The target is the transcriptional regulator AraC protein from the Pseudomonas syringae group, and the binder is a minibinder of 74 residues.

Target sequence: MTLQSKGSQFSDLHAWINANLSSDLSVSSLADFMKMSERTFARKYSEINSFTPSKMVEQIRLEASRHMLVTSRTPLKTIAIQCGLGSEATFIRSFVKNYAVTPGEYRARFRSNTGS

Starting binder sequence: SLEIYYALMFAGLAGDLEKMLEILKEPAESSEDFKKAYELLKEVEKKSGGKTDTPEFKLEAAEVSDKVYLIESQ

Modelled complex:
């Protein structure tokens, strides 16, 4: 048995999600993109990845926000809207849940490696 | 394309450090930038002490993925 090729069969899906962060990214929309039923899509996705499609969308959105935090001075509220993460408060809560630091603390850490 | 970035990001969020190392090993052999990312991941491995489901690991793993994002987005 050989391992899957290096190219991800979901790379087009991930790119599409990243280009459409603020859109409706329901499991049905993802499955339609992949030309599969929701059940087949969810099963195939979970065989390769450790979590559900809805969790995947949340994580892509959060990761896009991390890039914006690092590469720009874009305000947190704008990042939340552009990444489809809802209100600033919802964005901060989700970010802390996944990384145990606030988006503001993360941005400061990237910019100030020496401390005081 | 960001293919390595997404594979790495999802492995890190799953706490699968071994998978992250696998993903970066071949790219690191042919790219100085990926080699730097691989070396950072080895430091994360050392710091983790075998604990990969902590917020500290997830943040440090995400920072390695961020370096890969920058490499692949050039």
């Amino acid at each position: 048995m050989t391992l899957q090729s290096k190219g991800s069969q979901f790379s087009d899906l991930h790119a599409w999600i990243n280009a459409n962060l603020s859109s409706d990214l329901s499991v049905s929309s993802l499955a339609d993109f992949m030309k599969m039923s929701e059940r087949t899509f969810a099963r195939k996705y979970s065989e390769i990845n450790s979590f559900t499609p809805s969790k995947m969308v949340e994580q892509i959105r959060l990761e896009a926000s991390r890039h914006m935090l690092v590469t720009s001075r874009t305000p947190l509220k704008t990042i939340a809207i552009q990444c489809g993460l809802g209100s600033e408060a919802t964005f901060i809560r989700s970010f802390v849940k996944n990384y145990a630091v606030t988006p503001g603390e993360y941005r400061a850490r990237f910019r100030s490696n020496t401390g005081s | 394309s960001l293919e390595i970035y997404y594979a790495l990001m999802f492995a890190g969020l799953a706490g699968d450090l071994e998978k992250m190392l696998e993903i970066l090993k071949e790219p690191a052999e042919s790219s100085e930038d990926f080699k730097k990312a691989y070396e950072l991941l080895k430091e994360v491995e050392k710091k983790s002490g075998g604990k990969t489901d902590t917020p500290e690991f997830k943040l440090e793993a995400a920072e390695v993925s961020d370096k890969v994002y920058l490499i692949e987005s050039q």

Both the structures and the effects on binding described here are computed from models of the interface, not measured by experiment.

Is the E26R variant predicted to strengthen or weaken binding to the target? E26 lies on the binder's helix 2 and has no steady contact with the target.

Result: Neither; predicted binding stays about the same, and the starting design remains the running best. R26 finds no steady contact either, so reversing the charge here probably matters little because the position lies outside the interface.

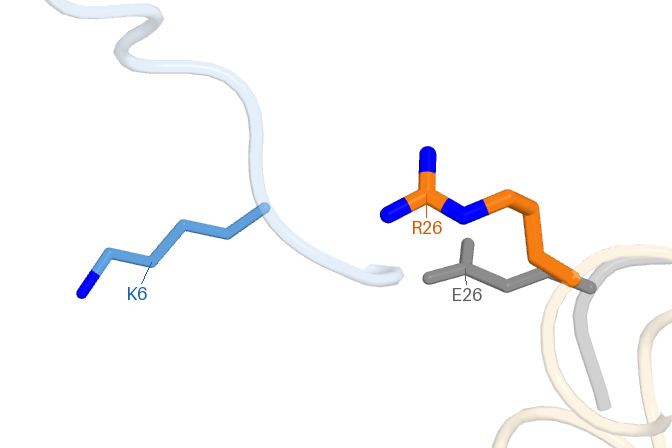
E26R in close-up, with the old side chain in gray, the new one in orange and the target's K6 in blue. In every panel, a dashed line is a polar contact in that particular model; the text goes by what most predictions agree on, which may be fewer bonds.

Tighter or looser binding after F10E/E60L? F10, on helix 1, packs against the target's H14, F51, M56 and I60. E60, on helix 4, has no steady contact.

Result: Looser, by prediction, so neither edit is kept. The model does not settle on a placement for this variant, and its new contacts can't be read. A likely factor is the negative charge of E10, which suits a largely hydrophobic patch poorly, though E60L changes at the same time.

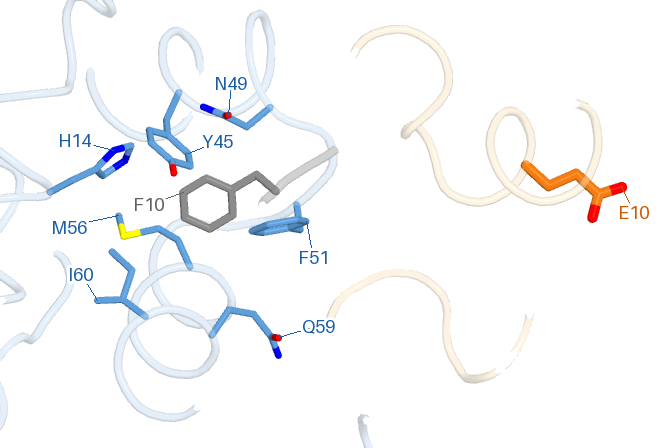
F10E, laid onto the earlier design's pose, near the target's H14, F51, M56 and I60.

True or false: with T52I, the binder no longer binds the target as well as the running best. T52 sits in a loop of the binder and touches nothing on the target.

Result: False; it is predicted to bind far better, and I52 is carried forward. I52 makes no target contact itself. Elsewhere, the backbone of A62 now hydrogen-bonds to the target's Y106 instead of R66, and the binder's D66 packs against the target's R66 and F110. The contacts don't show how a loop edit brings this about.

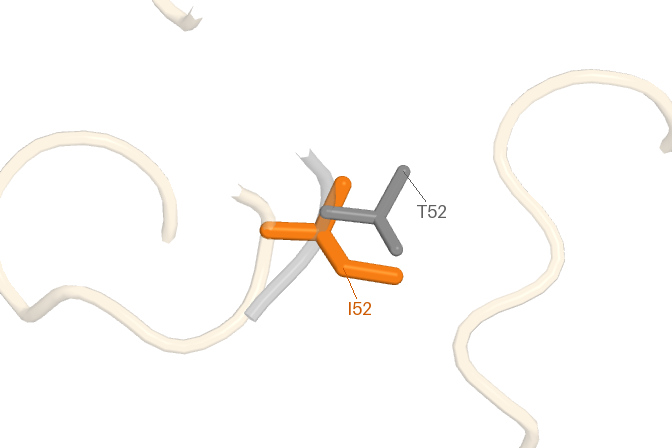
T52I in its loop, where no target residue is close enough to be drawn.

Is the A14S/D66E variant predicted to strengthen or weaken binding to the target? A14, on helix 1, only just reaches the target's S50. D66, on helix 4, is busier: it forms a salt bridge with the target's R66, hydrogen-bonds to H67 and Y106, and packs on R66 and F110.

Result: Predicted to weaken it, by a large margin; the running best stands. E66 keeps only the hydrogen bond to H67, while S14 grazes S50 and F51. The longer acid probably doesn't fit where the shorter one did, although A14S may contribute.

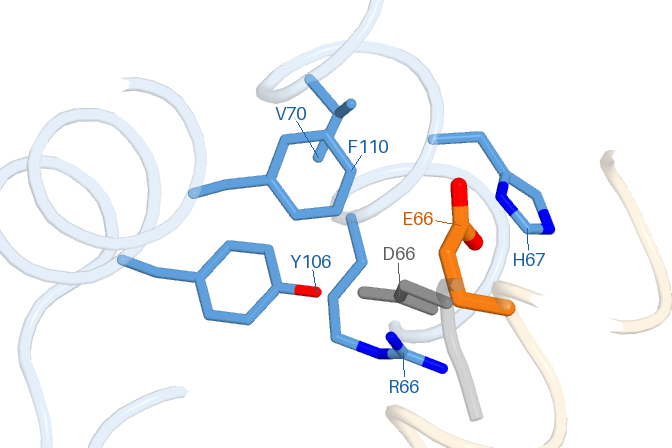
D66E beside the target's R66, H67, V70, Y106 and F110.

Tighter or looser binding after Y5H/L59F/A62S? Y5, on helix 1, hydrogen-bonds to the target's E63 and H67 and packs on H67. On helix 4, L59 packs on Y99, V101, Y106 and R109, while A62 packs on R66 and hydrogen-bonds to Y106 through its backbone.

Result: Much looser, the model predicts, and all three edits are dropped. H5 keeps E63 but loses H67, F59 touches the same four residues as before, and S62 loses the bond to Y106. The lost contacts may explain the drop, but the three edits can't be separated.

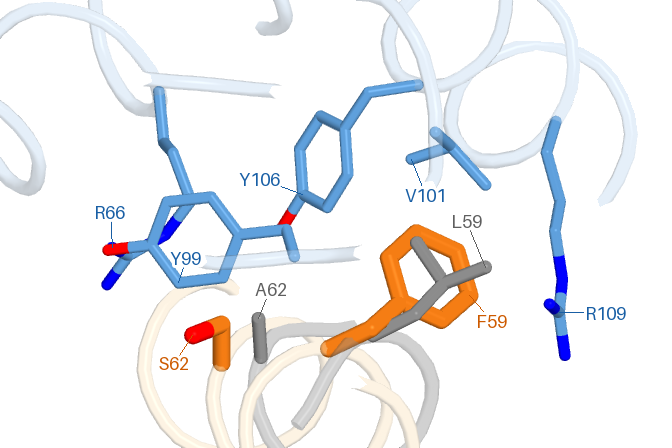
L59F and A62S near the target's R66, Y99, V101, Y106 and R109.

True or false: with L8F/F10M/E63M, the binder no longer binds the target as well as the running best. L8, on helix 1, has no steady contact, and F10 now packs only on the target's H14. E63, on helix 4, packs on Y106 and F110 and forms a salt bridge with R109.

Result: False; predicted binding is better, and all three edits join the running best. M10 packs on the target's F51. M63 gives up the salt bridge but packs on Y106, R109, F110 and N113, and its backbone hydrogen-bonds to Y106. The broader hydrophobic contact of M63 may outweigh the lost charge pair, though the gain belongs to the trio.

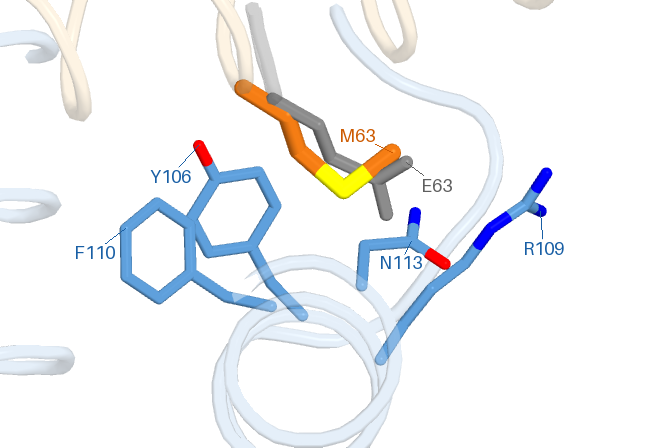
E63M beside the target's Y106, R109, F110 and N113.

Is the Y6R/L13H/L70M variant predicted to strengthen or weaken binding to the target? On helix 1, Y6 packs on the target's H14, and L13 packs on F51, K55, M56 and Q59. On helix 4, L70 packs on F110.

Result: Neither; predicted binding is about level, and the running best is unchanged. R6 has no steady contact, H13 keeps F51 and adds M1, and M70 keeps F110 and adds T71. Losses and gains may offset one another, but the contacts can't show which edit does what.

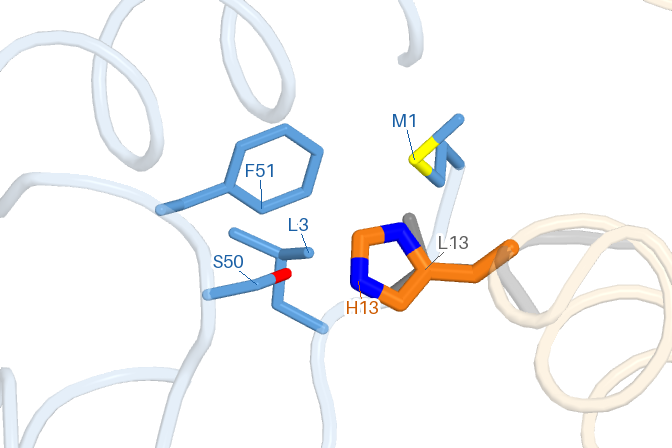
L13H, with the old binder laid onto the new pose, near the target's M1, L3, S50 and F51.

Tighter or looser binding after M10E/A14E/S65F? M10 and A14, both on helix 1, pack on the target's F51. S65, on helix 4, just brushes R66.

Result: Far looser, by prediction; none of the three is kept. No reliable pose emerges, so there are no new contacts to read. Two added negative charges next to aromatic F51 are a plausible cause, but S65F could share the blame.

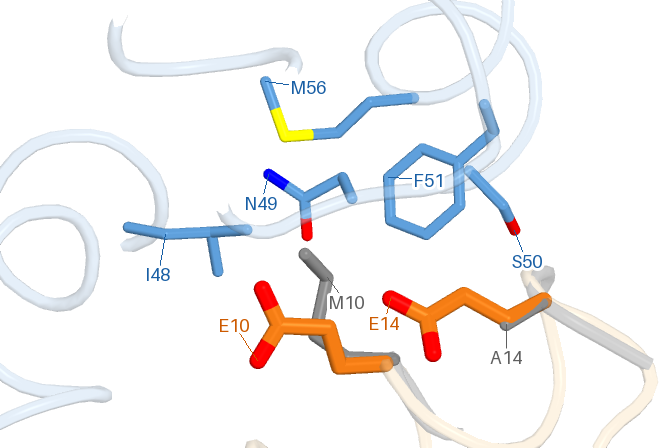
M10E and A14E, laid onto the earlier design's pose, near the target's I48, N49, S50, F51 and M56.

True or false: with E3D/L13I/A14P, the binder no longer binds the target as well as the running best. All three positions are on helix 1. E3 has no steady contact, L13 packs on the target's F51, K55, M56 and Q59, and A14 packs on F51.

Result: True; it is predicted to bind far less well, and the running best holds. The variant's placement is too uncertain to give contacts. Proline tends to disrupt helices, so A14P is a reasonable suspect, but no single edit is isolated.

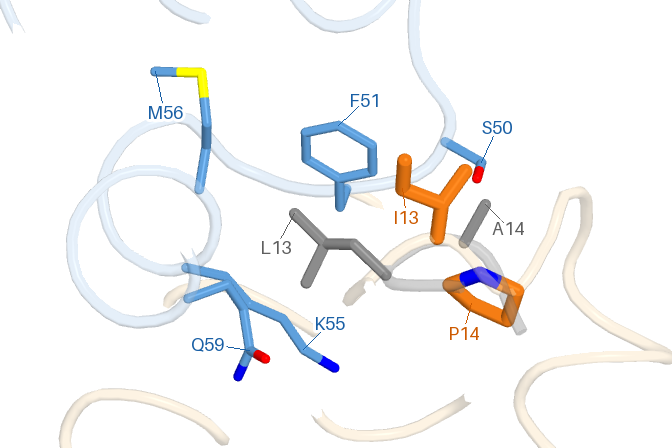
L13I and A14P near the target's S50, F51, K55, M56 and Q59.

Is the Y69R variant predicted to strengthen or weaken binding to the target? Y69, on helix 4, packs on the target's H67.

Result: Predicted to weaken it greatly, so Y69 stays. R69 still packs on H67 and even gains a salt bridge with the target's E63. Meanwhile, Y5 loses its contacts with H67, and L59 no longer packs on R109. The new charge pair apparently does not make up for the aromatic ring and the disturbed neighbors.

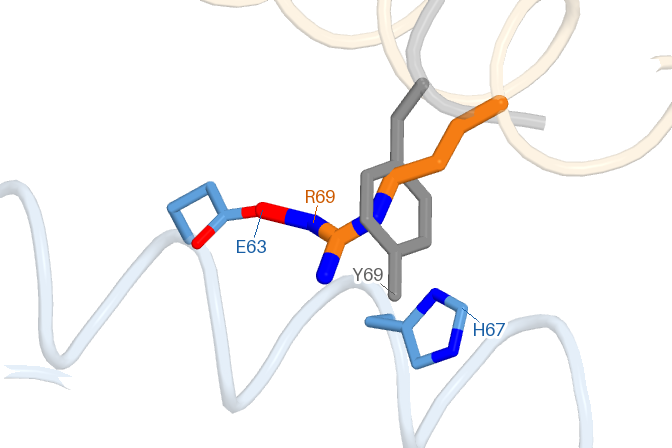
Y69R beside the target's E63 and H67.

Tighter or looser binding after D66Q? D66 holds its salt bridge with the target's R66, its hydrogen bonds to H67 and Y106, and its packing on R66 and F110.

Result: Much looser, according to the prediction, and D66 is retained. Q66 hydrogen-bonds to H67 and packs on H67, V70 and F110, but it carries no charge and cannot form the salt bridge with R66. That loss is the likeliest reason. The backbone hydrogen bonds from A62 and M63 to Y106 disappear as well.

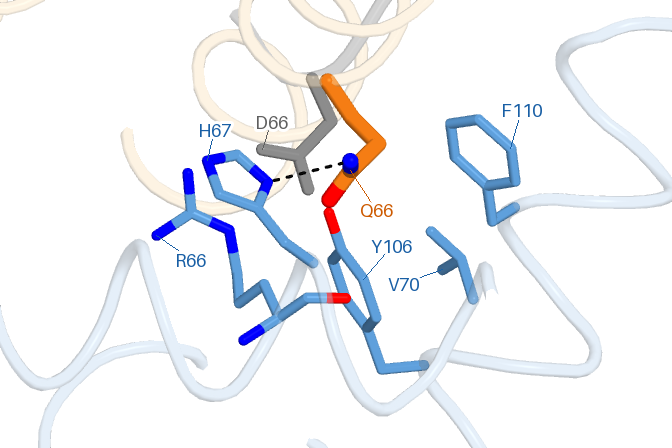
D66Q beside the target's R66, H67, V70, Y106 and F110.

True or false: with A62K, the binder no longer binds the target as well as the running best. A62 packs on the target's R66 and Y99, and its backbone hydrogen-bonds to Y106.

Result: True; predicted binding is far weaker, and A62 remains. The model offers no dependable pose. A long, positively charged side chain probably crowds this spot and meets like charge in the target's R66.

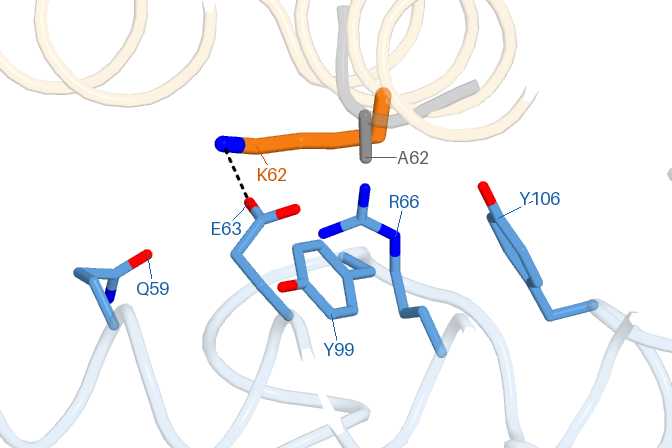
A62K near the target's Q59, E63, R66, Y99 and Y106.

Is the A62R variant predicted to strengthen or weaken binding to the target? The starting point is the same alanine, against R66 and Y99 with its backbone bonded to Y106.

Result: Predicted to weaken it, again by a large margin, so the alanine is kept. This pose can't be trusted either. Arginine is also long and positive, so the same inference about size and charge applies.

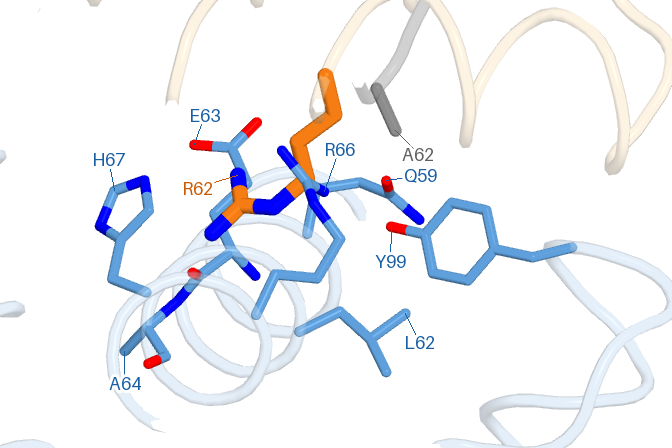
A62R, laid onto the earlier design's pose, near the target's Q59, E63, R66, H67 and Y99.

Tighter or looser binding after M9R? M9, on helix 1, packs on the target's H14 and E63.

Result: Tighter, by prediction, and R9 enters the running best. It forms a salt bridge with E63, hydrogen-bonds to N18, and packs on M56, I60 and E63. Pairing a positive side chain with the acidic E63 is the probable source of the gain.

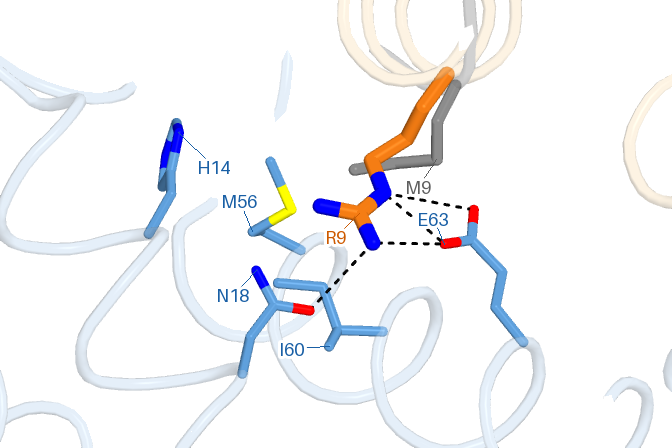
M9R beside the target's H14, N18, M56, I60 and E63.

True or false: with Y5K/Y6D/D66R, the binder no longer binds the target as well as the running best. Y5 hydrogen-bonds to the target's E63 and packs on H67, while Y6 now has no steady contact. D66 pairs with R66, hydrogen-bonds to H67 and Y106, and packs on R66, H67 and F110.

Result: True; it is expected to bind far less well, and nothing changes in the running best. The modelled placement is unreliable. D66R puts a positive charge where the target already has R66, which likely hurts, though the other two edits may add to it.

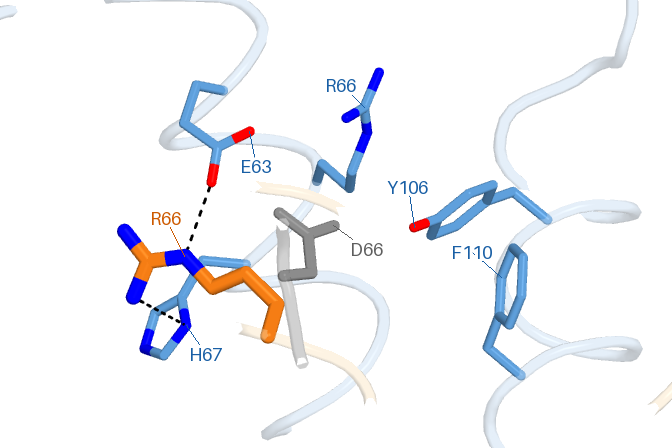
D66R near the target's E63, R66, H67, Y106 and F110.

Is the Y6F variant predicted to strengthen or weaken binding to the target? Y6 has no steady target contact, and the edit removes only its hydroxyl group.

Result: Predicted to weaken it severely, so Y6 stays. No trustworthy pose is found, and the contacts offer no explanation for so large an effect.

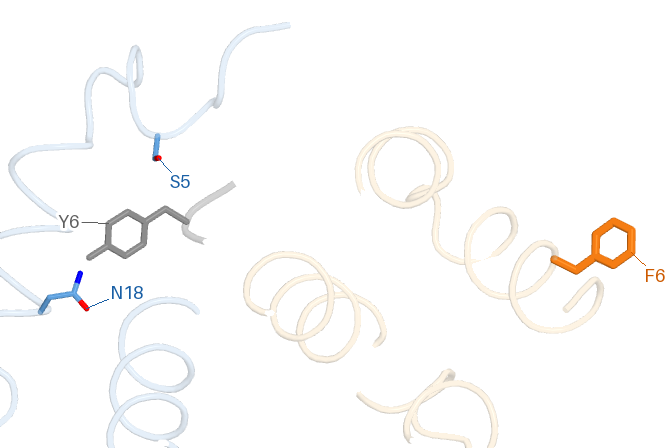
Y6F, laid onto the earlier design's pose, near the target's S5 and N18.

Tighter or looser binding after Y6F/L59M? Y6 is again without steady contact, and L59 packs on the target's V101, Y106 and R109.

Result: Far looser, the prediction says, and both edits are left out. The whole pose shifts. M59 packs on Y99, Y106 and R109, but Y5 loses E63 and H67, and R9 no longer packs on E63. The weakened helix 1 contacts fit the outcome, and Y6F alone also fares badly, so L59M can't be judged.

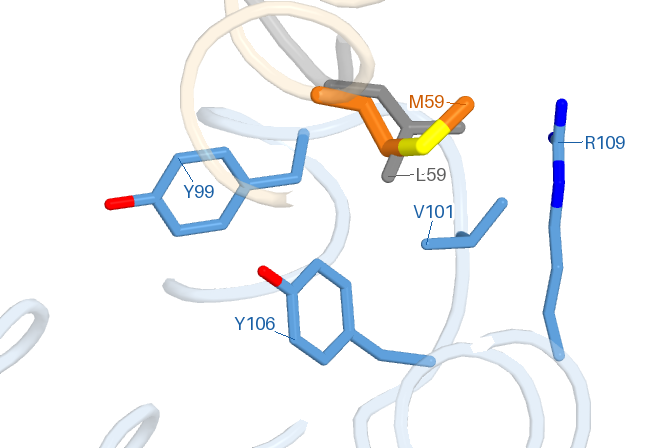
L59M beside the target's Y99, V101, Y106 and R109.

True or false: with S30K/L70F, the binder no longer binds the target as well as the running best. S30, on helix 2, touches nothing on the target, and L70 packs on F110.

Result: False; it is predicted to bind better, and both edits are carried forward. K30 makes no steady contact. F70 packs on H67, V70, T71 and F110, so its larger aromatic surface is the likelier contributor, although the two edits are not tested apart.

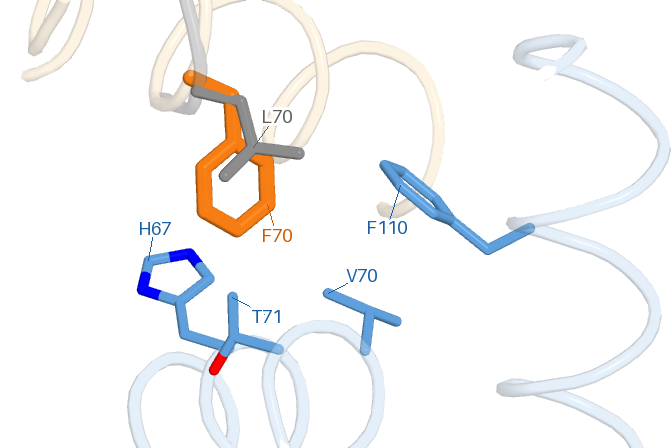
L70F beside the target's H67, V70, T71 and F110.

Is the K67R/F70A variant predicted to strengthen or weaken binding to the target? K67, on helix 4, lightly touches the target's F110 and T114. F70 packs on H67, V70, T71 and F110.

Result: Predicted to weaken it, and neither edit is adopted. R67 lightly touches F110 and N113, while A70 has no steady contact at all. Losing the large side chain at 70 probably matters, with some doubt because K67R comes along.

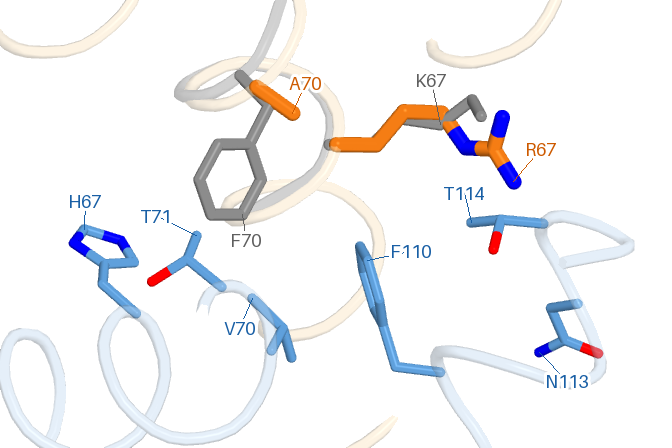
F70A and K67R near the target's H67, V70, T71, F110, N113 and T114.

The overall best is therefore the design with L8F, M9R, F10M, S30K, T52I, E63M and L70F, predicted to bind far better than the start.

Final binder sequence: SLEIYYAFRMAGLAGDLEKMLEILKEPAEKSEDFKKAYELLKEVEKKSGGKIDTPEFKLEAAMVSDKVYFIESQ

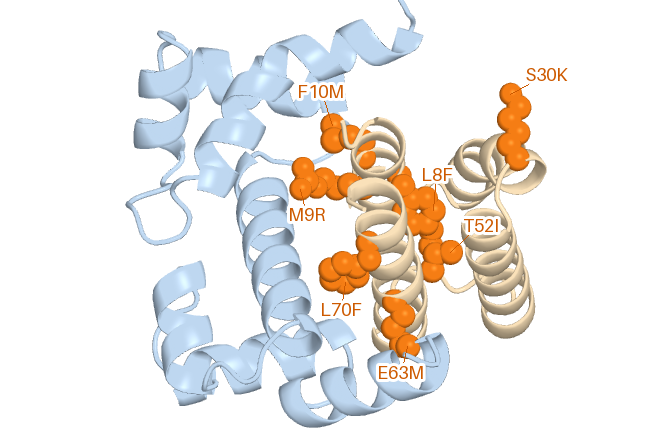
The whole final complex, with the target in pale blue, the binder in pale orange and the side chains that differ from the start as orange spheres.

What does this target want from a binder? The predictions favor two helices that share the work. On helix 1, position 9 favors arginine, which can pair with the target's E63. Positions 10 and 13 sit against F51 and M56 and appear to want hydrophobic side chains; glutamate at 10 appears only in losing combinations. Y5 bonds to E63 and is best left alone, as is Y6, whose importance the contacts don't explain.

On helix 4, position 66 wants aspartate facing the target's R66: glutamine alone fails, and glutamate and arginine fail in combinations. Position 62 wants a small residue, since lysine and arginine each fail alone. Y69 should stay aromatic against H67. Positions 59, 63 and 70 favor hydrophobic bulk, with leucine, methionine and phenylalanine in the best design, though the evidence there comes from combined edits.

Avoid positive charge near the target's R66, negative charge near its F51, and proline within helix 1. Finally, a residue need not touch the target to matter: I52 brings a large predicted gain from a loop with no contact.